# Antibody Fv variants against a DUF4406 domain-containing protein

The target is a DUF4406 domain-containing protein from Actinomycetes.

Target sequence: MSKRIYIALPHGYTRETSYAAEDALTLLGYEPANPADNGTNDRANLCMLTQCDGVLLMPGWETSPMSTIAVTVAKHLNIPVGTYDQWSALAATGGQR

Starting Fv, with heavy (HC) and light (LC) chains each numbered sequentially: VH: QVQLQQSGADLVRPGASVKLSCTASGFTFKDFGMHWVKQRPEQGLEWIGRILALHNLIKYAPKFQDKATLTADTSSNTAYLQLSSLTSEDTAVYYCGRSDRLPSWGQGTTLTVSS VL: DIVMTQSQKLMSTSVGDRVSITCKASQIINNKLAWYQQKPGQSPKPLIYLASDRNTGVPDRFTGSGSGTDFTLTINNVQSDDLADYFCLQYSRATSTFGAGTKLELK

Here is the predicted structure of the unmutated complex.
């Protein structure tokens, strides 16, 4: 099964930039979990995060209170957190490049 | 406003190569993947591949692995589809589109391969 | 690659009818399915994404349903403007795959 990766978006993201992140994860062979689909429903986003196998840190994610909370929760749950380059490198060792 | 301007119609001989272009405006080109799709006359759509310039990630459909080469030039916001060893089966309309749930597609480029 | 099968190549209908166009994936793709409409001489137009979410400006008489492997596009109260080719697309993998298409024409 492909790993499901939660997208930690920056404050002020657009739907378009969130979809670009989804596409990039899909290209690497990951299943994206995009909080933009739940809008401001923090409960739904946290529920989704806890069911993920990883977190993608988008540039500027620190500006988003919800992303900061999600990353904190992920770290406490030992869910891996990484930048796009880190997830890309992991996919390359699996032959995904 | 998102715009994709594709290169004009082309007529080429069998065995040649061609490079089709797709110039983007209205978005940060390097951050979005670019899809390419082929449609032969009165036929269905075939997905060729996708390129994400930011990370130099390229994926091809198996059918096009040895036929197509995708490149991008971030300085000109242009994606390219190169087709090699052209045959009559390469006669088609080729569309570029920005990767998205809501794709913005170009107008298409008609390629005719004729002896 | 995942094969997308649209078993109906041609469907004849009348204005006002309800039409269902099917698409089957060879592997589970969850809800990562899109529907496109294409009229002669035009670029494909996205109708539905995530199996059931309508694109902006798409009338609510277009309904997408299904998950996993079996998907349906339903057009209620067919209008003459709806006569076109319809393609499904899976986007659940690094490679994407179109179905062969279904042509909807007037009886």
């Amino acid at each position: 099964m492909s790993k499901r990766i939660y997208i930690a978006l920056p404050h002020g993201y657009t739907r378009e930039t969130s979809y670009a992140a989804e596409d990039a994860l899909t290209l690497l062979g990951y299943e994206p979990a995009n909080p933009a689909d739940n809008g401001t429903n923090d409960r739904a986003n946290l529920c989704m995060l806890t069911q993920c196998d990883g977190v993608l840190l988008m540039p500027g994610w620190e500006t988003s209170p919800m992303s900061t909370i999600a990353v904190t929760v992920a770290k406490h749950l030992n869910i891996p957190v990484g930048t796009y380059d880190q997830w890309s490198a992991l996919a390359a060792t699996g032959g995904q490049r | 406003q998102v715009q994709l301007q594709q290169s004009g119609a082309d007529l080429v001989r069998p065995g040649a190569s061609v490079k089709l272009s797709c110039t983007a405006s209205g978005f940060t080109f390097k951050d979005f993947g670019m899809h390419w799709v082929k449609q032969r006359p009165e036929q269905g759509l075939e997905w060729i591949g996708r390129i994400l310039a930011l990370h130099n990630l390229i994926k091809y459909a198996p059918k096009f692995q040895d036929k197509a080469t995708l490149t991008a030039d971030t300085s000109s916001n242009t994606a390219y589809l190169q087709l090699s060893s052209l045959t009559s089966e390469d006669t088609a309309v080729y569309y570029c589109g920005r990767s998205d749930r809501l794709p913005s597609w170009g107008q298409g480029t008609t390629l005719t391969v004729s002896s | 690659d995942i094969v997308m099968t649209q078993s109906q190549k041609l469907m004849s209908t009348s204005v006002g009818d309800r039409v269902s166009i099917t698409c089957k994936a060879s592997q589970i793709i969850n809800n990562k399915l899109a529907w496109y409409q294409q009229k002669p001489g035009q670029s494909p137009k996205p109708l539905i994404y995530l199996a059931s979410d309508r694109n902006t400006g798409v009338p609510d008489r277009f309904t997408g349903s299904g998950s996993g492997t079996d998907f349906t596009l339903t057009i209620n109260n067919v209008q003459s403007d709806d006569l076109a080719d319809y393609f499904c697309l899976q986007y659940s993998r690094a490679t994407s795959t179109f179905g062969a298409g279904t042509k909807l024409e007037l009886k």

All structures and binding effects here are inferred by computation, not observed in experiments.

## Mutant 1: HC G33N + HC L57M

Predicted binding under HC G33N + HC L57M is severely impaired. In the starting design, Gly33 in CDR-H1 grazes target Asp23, and Leu57 in CDR-H2 packs against target Leu27, Leu28 and Tyr84. The mutant cannot be placed reliably on the target. Asparagine may crowd a space that suits glycine, but neither change is tested alone. The starting sequence remains the working design.

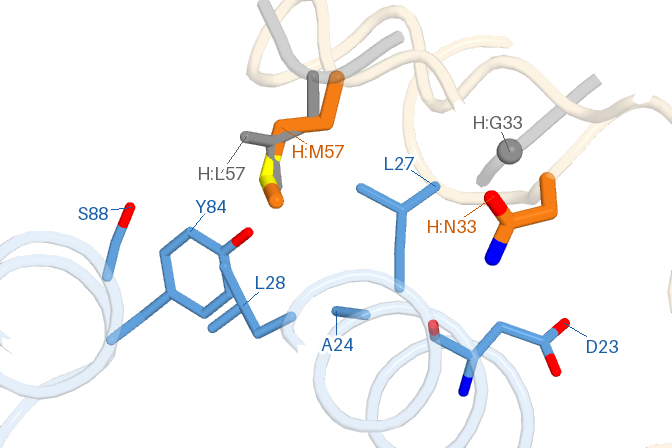
HC G33N + HC L57M near target Asp23, Leu27, Leu28 and Tyr84, with old side chains in gray, new ones in orange and target residues in blue. Only one of the repeated predictions is pictured each time, with dashes for its possible hydrogen bonds; the text counts only contacts that most of the models share.

## Mutant 2: LC R93G

Carrying LC R93G, the binder is predicted to bind worse than the working design. This CDR-L3 position only brushes target Thr26, whether it holds arginine or glycine, so the contacts do not explain the decline. Arg93 stays.

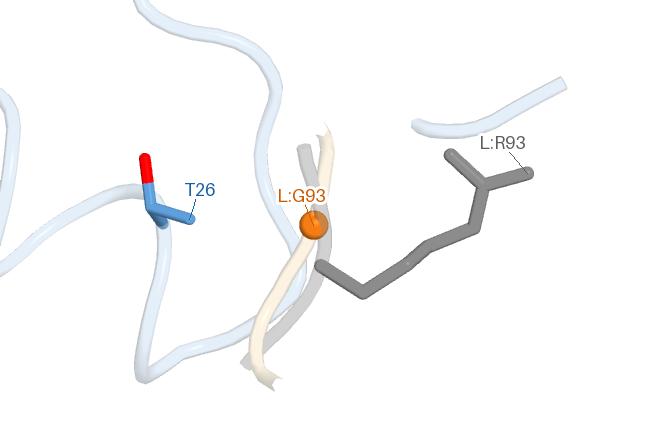
LC R93G beside target Thr26.

## Mutant 3: HC D100Y

With HC D100Y, predicted binding persists about unchanged. Asp100 in CDR-H3 lightly touches target Tyr19, while the tyrosine finds no stable partner. Nearby, HC Arg101 gains packing against target Glu22, and HC Leu102 against target Glu16. These additions bring no clear benefit, and the change is not kept.

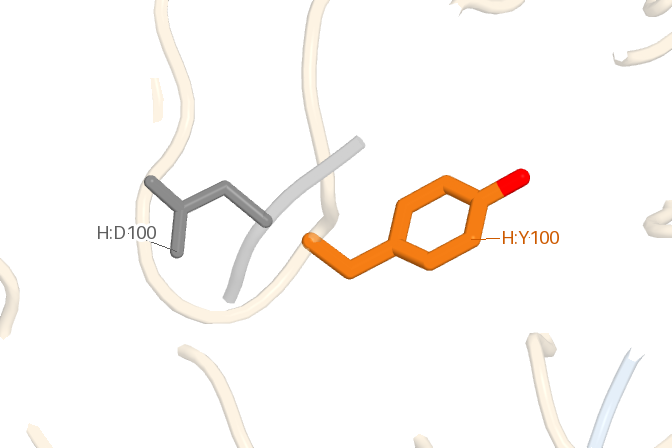
HC D100Y, with the old binder overlaid on the new pose and no target residue close enough to draw.

## Mutant 4: HC K30R + HC D100I

Modelled binding under HC K30R + HC D100I is improved. Position 30 in CDR-H1 has no lasting target contact before or after, and Ile100 gives up the aspartate's light touch on target Tyr19. The gains lie elsewhere: the HC Gly33 backbone hydrogen-bonds to target Asp23, and HC Arg101 and Leu102 pack against target Glu22 and Glu16.

The same packing appears in mutant 3 without benefit, so the hydrogen bond is the more plausible contributor. Neither change can be credited separately, and both enter the working design.

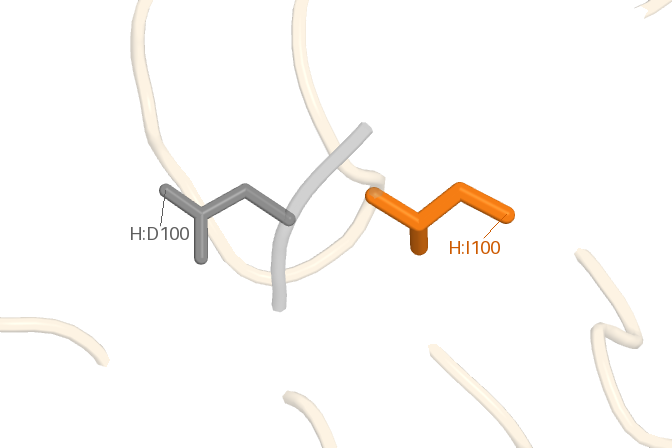
HC D100I, with the old binder overlaid on the new pose and no target residue within drawing range.

## Mutant 5: LC R93G

Carrying LC R93G on this updated background, the binder is again predicted to bind worse. Both residues make only marginal contact with target Thr26, leaving no visible cause. The change is dropped.

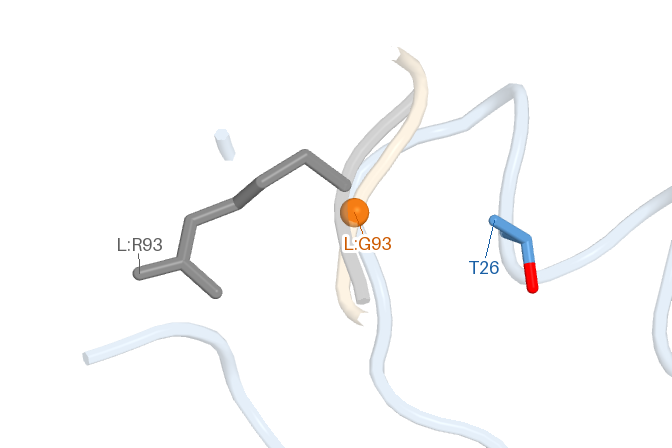
LC R93G and target Thr26.

## Mutant 6: LC L50F

With LC L50F, predicted binding deteriorates. Leu50 in CDR-L2 packs against target Asp37, whereas phenylalanine holds no consistent contact. LC Lys32 also loses its hydrogen bond to the backbone of target Pro32. The larger, flat ring probably fits poorly where the branched leucine sits, disturbing its neighbour as well. Leu50 is retained.

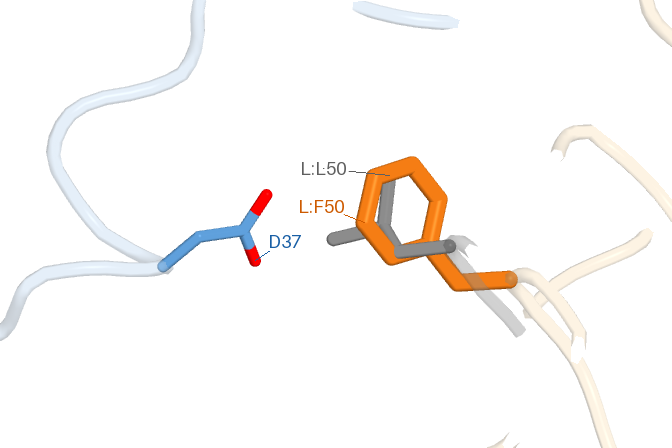
LC L50F next to target Asp37.

## Mutant 7: HC P103E

Computed binding under HC P103E is roughly preserved. Pro103 in CDR-H3 has no regular partner, while glutamate packs against target Tyr19. HC His35 and Arg50 gain hydrogen bonds to target Asp23, the latter through the target's backbone.

In exchange, HC Gly33 loses its bond to Asp23, HC Leu57 leaves target Leu28, and HC Arg98 trades its salt bridge with target Glu16 for packing. Gains and losses appear to cancel, and the working design stands.

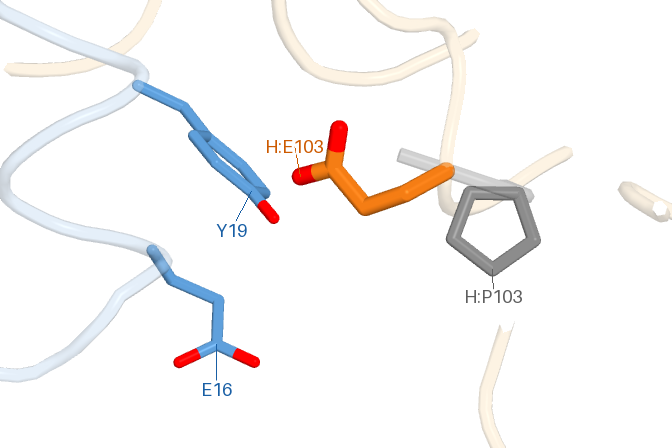
HC P103E near target Glu16 and Tyr19.

## Mutant 8: LC K32Y + LC R93Q

Carrying LC K32Y + LC R93Q, the binder is predicted to bind far worse. Lys32 in CDR-L1 hydrogen-bonds to the backbone of target Pro32. Tyrosine instead packs against and hydrogen-bonds to target Glu31, while LC Asn30 loses its own bond to that glutamate. Gln93, like arginine, only skims target Thr26.

Lysine may suit this strand because it can reach the backbone and offer positive charge beside Glu31. Losing Arg93 is also unfavorable in mutants 2 and 5, however, so either change could contribute. Both are discarded.

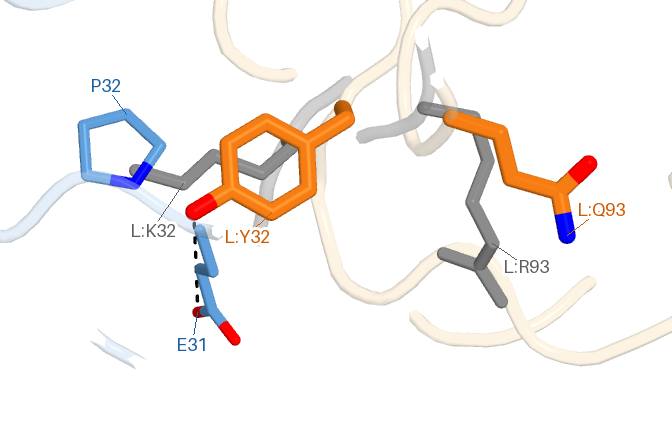
LC K32Y + LC R93Q, with target Glu31 and Pro32.

## Mutant 9: HC P103E + LC R93G

With HC P103E + LC R93G, predicted binding improves. Glu103 again adds packing against target Tyr19, and Gly93 keeps the faint contact with target Thr26. HC His35 and the HC Ile100 backbone gain hydrogen bonds to target Asp23, and HC Arg50 gains one to Thr26. HC Ser99 releases Asp23, while HC Leu57 and Lys59 lose packing against target Leu28 and Leu27, respectively.

On this same background, P103E alone is neutral and R93G alone is unfavorable, so the benefit belongs to the pair. Together they may let the loops settle more favorably around Asp23 and Thr26. Both join the working design.

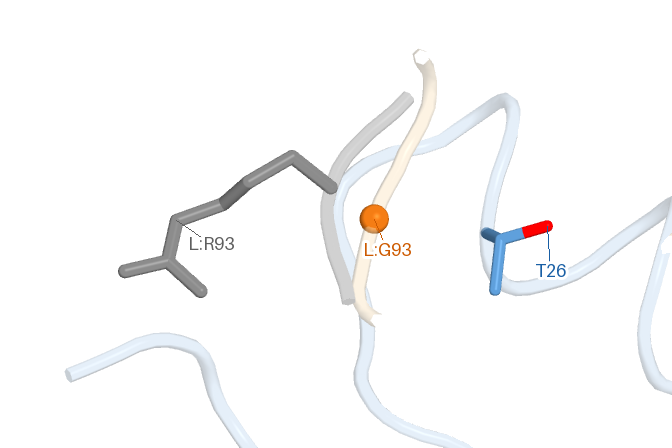
LC R93G alongside target Thr26.

## Mutant 10: HC F32N + HC H55W

Predicted binding under HC F32N + HC H55W is greatly impaired. Phe32 in CDR-H1 lies across target Glu16, Thr17 and Ala20, while asparagine scarcely reaches Glu16. In CDR-H2, tryptophan keeps the histidine's contact with target Tyr84 and adds target Ala24 and Met58.

The neighbours rearrange. HC Leu52 shifts from Ala24 to Ala20, HC Leu57 picks up Ala24 and Tyr84, and HC Arg50 loses target Thr26 and Leu27. Removing the phenyl ring from the helix face is a plausible cost, but so is crowding by tryptophan. Neither change is kept.

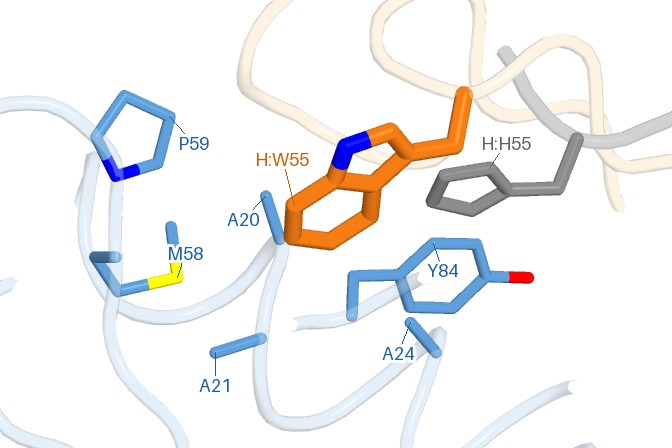
HC H55W among target Ala20, Ala24, Met58 and Tyr84.

## Mutant 11: HC I100K + HC E103D

Carrying HC I100K + HC E103D, the binder is expected to bind much worse. In the working design, Ile100 packs against target Thr26 and bonds to target Asp23 through its backbone, while Glu103 rests on target Tyr19. The mutant yields no trustworthy pose. Lysine may be a poor substitute for compact nonpolar packing, and aspartate may be too short, but their effects cannot be separated. Ile100 and Glu103 stay.

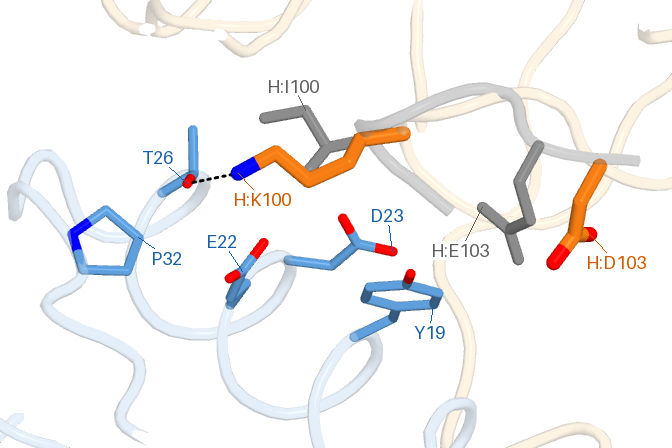
HC I100K + HC E103D near target Tyr19, Asp23 and Thr26.

## Mutant 12: HC L57K

With HC L57K, modelled binding improves. Both residues pack against target Leu27, so the contacts offer no direct explanation. Lysine's hydrocarbon stem can stand in for leucine, and its charge may complement this acidic target, although no new salt bridge appears. Lys57 enters the working design.

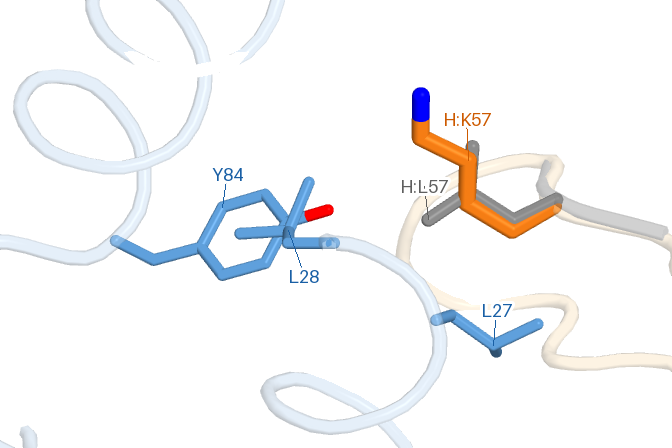
HC L57K with target Leu27, Leu28 and Tyr84.

## Mutant 13: HC R98P

Computed binding under HC R98P is sharply impaired. Arg98, at the base of CDR-H3, forms a salt bridge with target Glu16, whereas proline merely grazes target Asp23. HC His35 and Ile100 gain packing against Asp23, and HC Ser99 against target Tyr19. However, HC Arg50 loses its bond to target Thr26, and LC Lys32 stops packing against target Glu31.

Proline removes the charge and restricts the backbone, and the scattered shifts suggest that the loop is reshaped. Arg98 is retained.

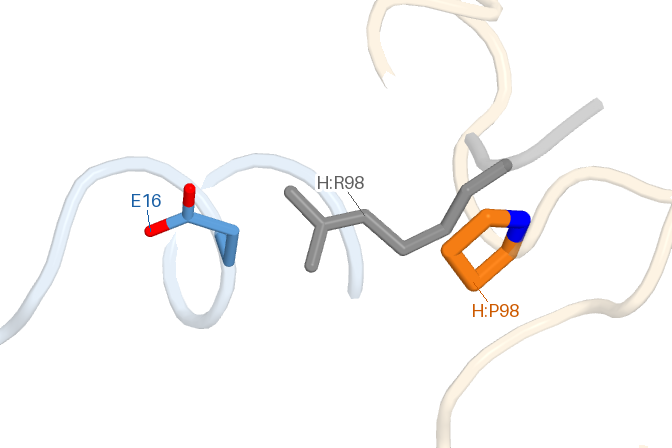
HC R98P and target Glu16.

## Mutant 14: HC L52N

Carrying HC L52N, the binder is predicted to bind worse. Leu52 in CDR-H2 packs against target Ala24 and Leu27, while asparagine only brushes these and Asp23. HC Arg50 gains a bond to the Asp23 backbone, HC Lys57 reaches target Leu28, and HC Ile100 packs against Asp23. These apparently fail to compensate for placing a polar amide over a hydrophobic patch. Leu52 stays.

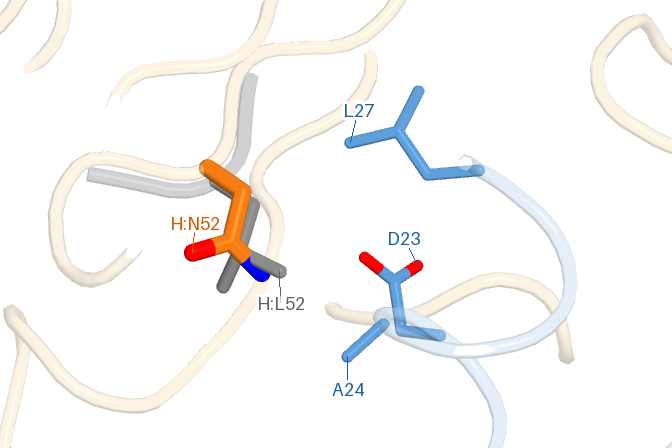
HC L52N facing target Asp23, Ala24 and Leu27.

## Mutant 15: HC R98K

With HC R98K, predicted binding deteriorates severely. Lysine keeps the positive charge but loses the salt bridge to target Glu16 and finds no other steady partner. New hydrogen bonds, from the HC Gly33 backbone to target Asp23 and from HC Arg50 to the target Thr26 backbone, do not rescue it. Arginine's longer reach and broad guanidinium group may be what this site needs. The change is dropped.

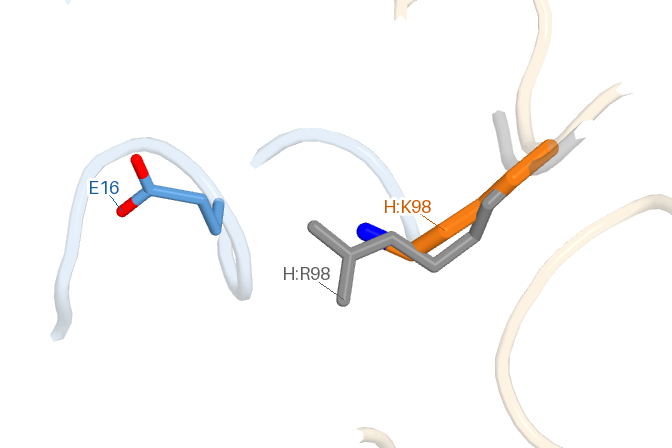
HC R98K beside target Glu16.

## Mutant 16: HC R98K + LC G93D

Predicted binding under HC R98K + LC G93D is strongly impaired. Here Lys98 does keep the salt bridge to target Glu16, and Asp93, like glycine, only grazes target Thr26. HC Gly33 and Ile100 gain contacts with target Asp23, but HC Phe32 loses target Thr17, HC His35 loses its bond to Asp23, and HC Arg50 its bond to Thr26.

Asp93 may carry its own cost near the acidic helix. Still, the bridge does not guarantee a good prediction here, and mutant 7 loses it without penalty, so Arg98 may also support the surrounding loops. Neither change is kept.

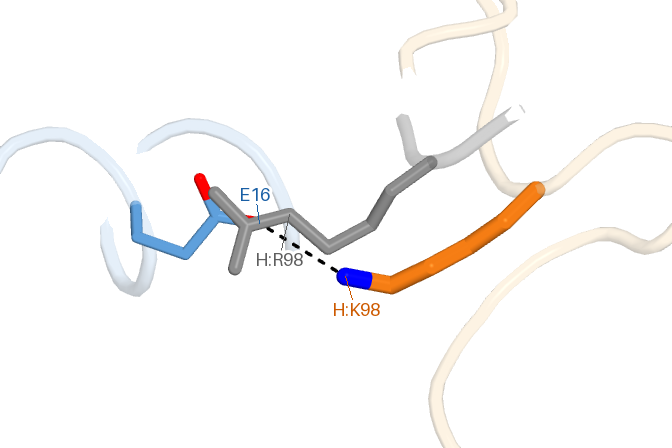
HC R98K with target Glu16.

## The final design and what the target favors

The best design is mutant 12, which carries HC K30R + HC L57K + HC D100I + HC P103E + LC R93G. It is predicted to bind far better than the start, and its interface is modelled with confidence.

Final sequence: VH: QVQLQQSGADLVRPGASVKLSCTASGFTFRDFGMHWVKQRPEQGLEWIGRILALHNKIKYAPKFQDKATLTADTSSNTAYLQLSSLTSEDTAVYYCGRSIRLESWGQGTTLTVSS VL: DIVMTQSQKLMSTSVGDRVSITCKASQIINNKLAWYQQKPGQSPKPLIYLASDRNTGVPDRFTGSGSGTDFTLTINNVQSDDLADYFCLQYSGATSTFGAGTKLELK

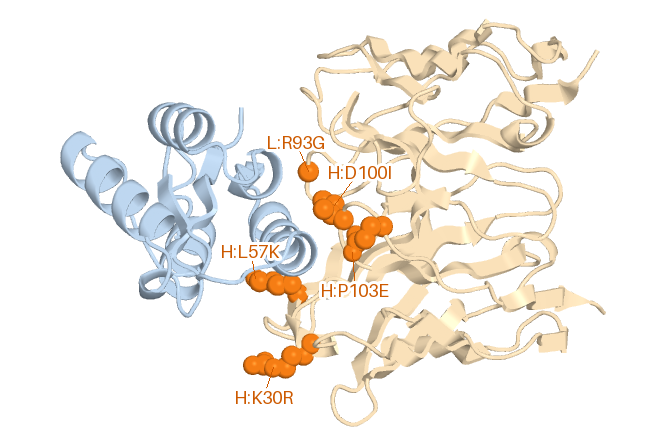
The whole final complex, with the target in pale blue, the binder in pale orange and side chains that differ from the start as orange spheres.

The predictions favor a binder that meets the acidic residues of the target's Arg15–Leu28 helix with arginines and hydrogen-bond donors. HC Arg98 pairs with target Glu16, and HC Arg101 pairs with target Glu22 and Asp37 while bonding to Tyr19. Target Asp23 is the hub, held by HC Arg50, HC His35 and the HC Ile100 backbone. Of the arginines in this network, only Arg98 is tested by substitution.

The less polar parts of that helix appear to want hydrocarbon cover: HC Phe32 over target Thr17 and Ala20, HC Leu52 over Ala24 and Leu27, and HC Ile100 against Thr26. At HC 57, lysine is favored over leucine beside target Leu27. HC Glu103, on target Tyr19, helps only when paired with LC Gly93. At the edges, HC His55 meets target Tyr84, LC Tyr49 meets Arg15, LC Leu50 meets Asp37, and LC Lys32 holds the Glu31–Pro32 strand.

The predictions disfavor lysine or proline at HC 98, a polar amide at HC 52 and a phenyl ring at LC 50. Changes at HC 32, 33 and 55 and LC 32 fare poorly too, but are tested only in pairs. Extra contacts alone do not ensure better predicted binding, and a change that is unfavorable by itself can still help with the right partner.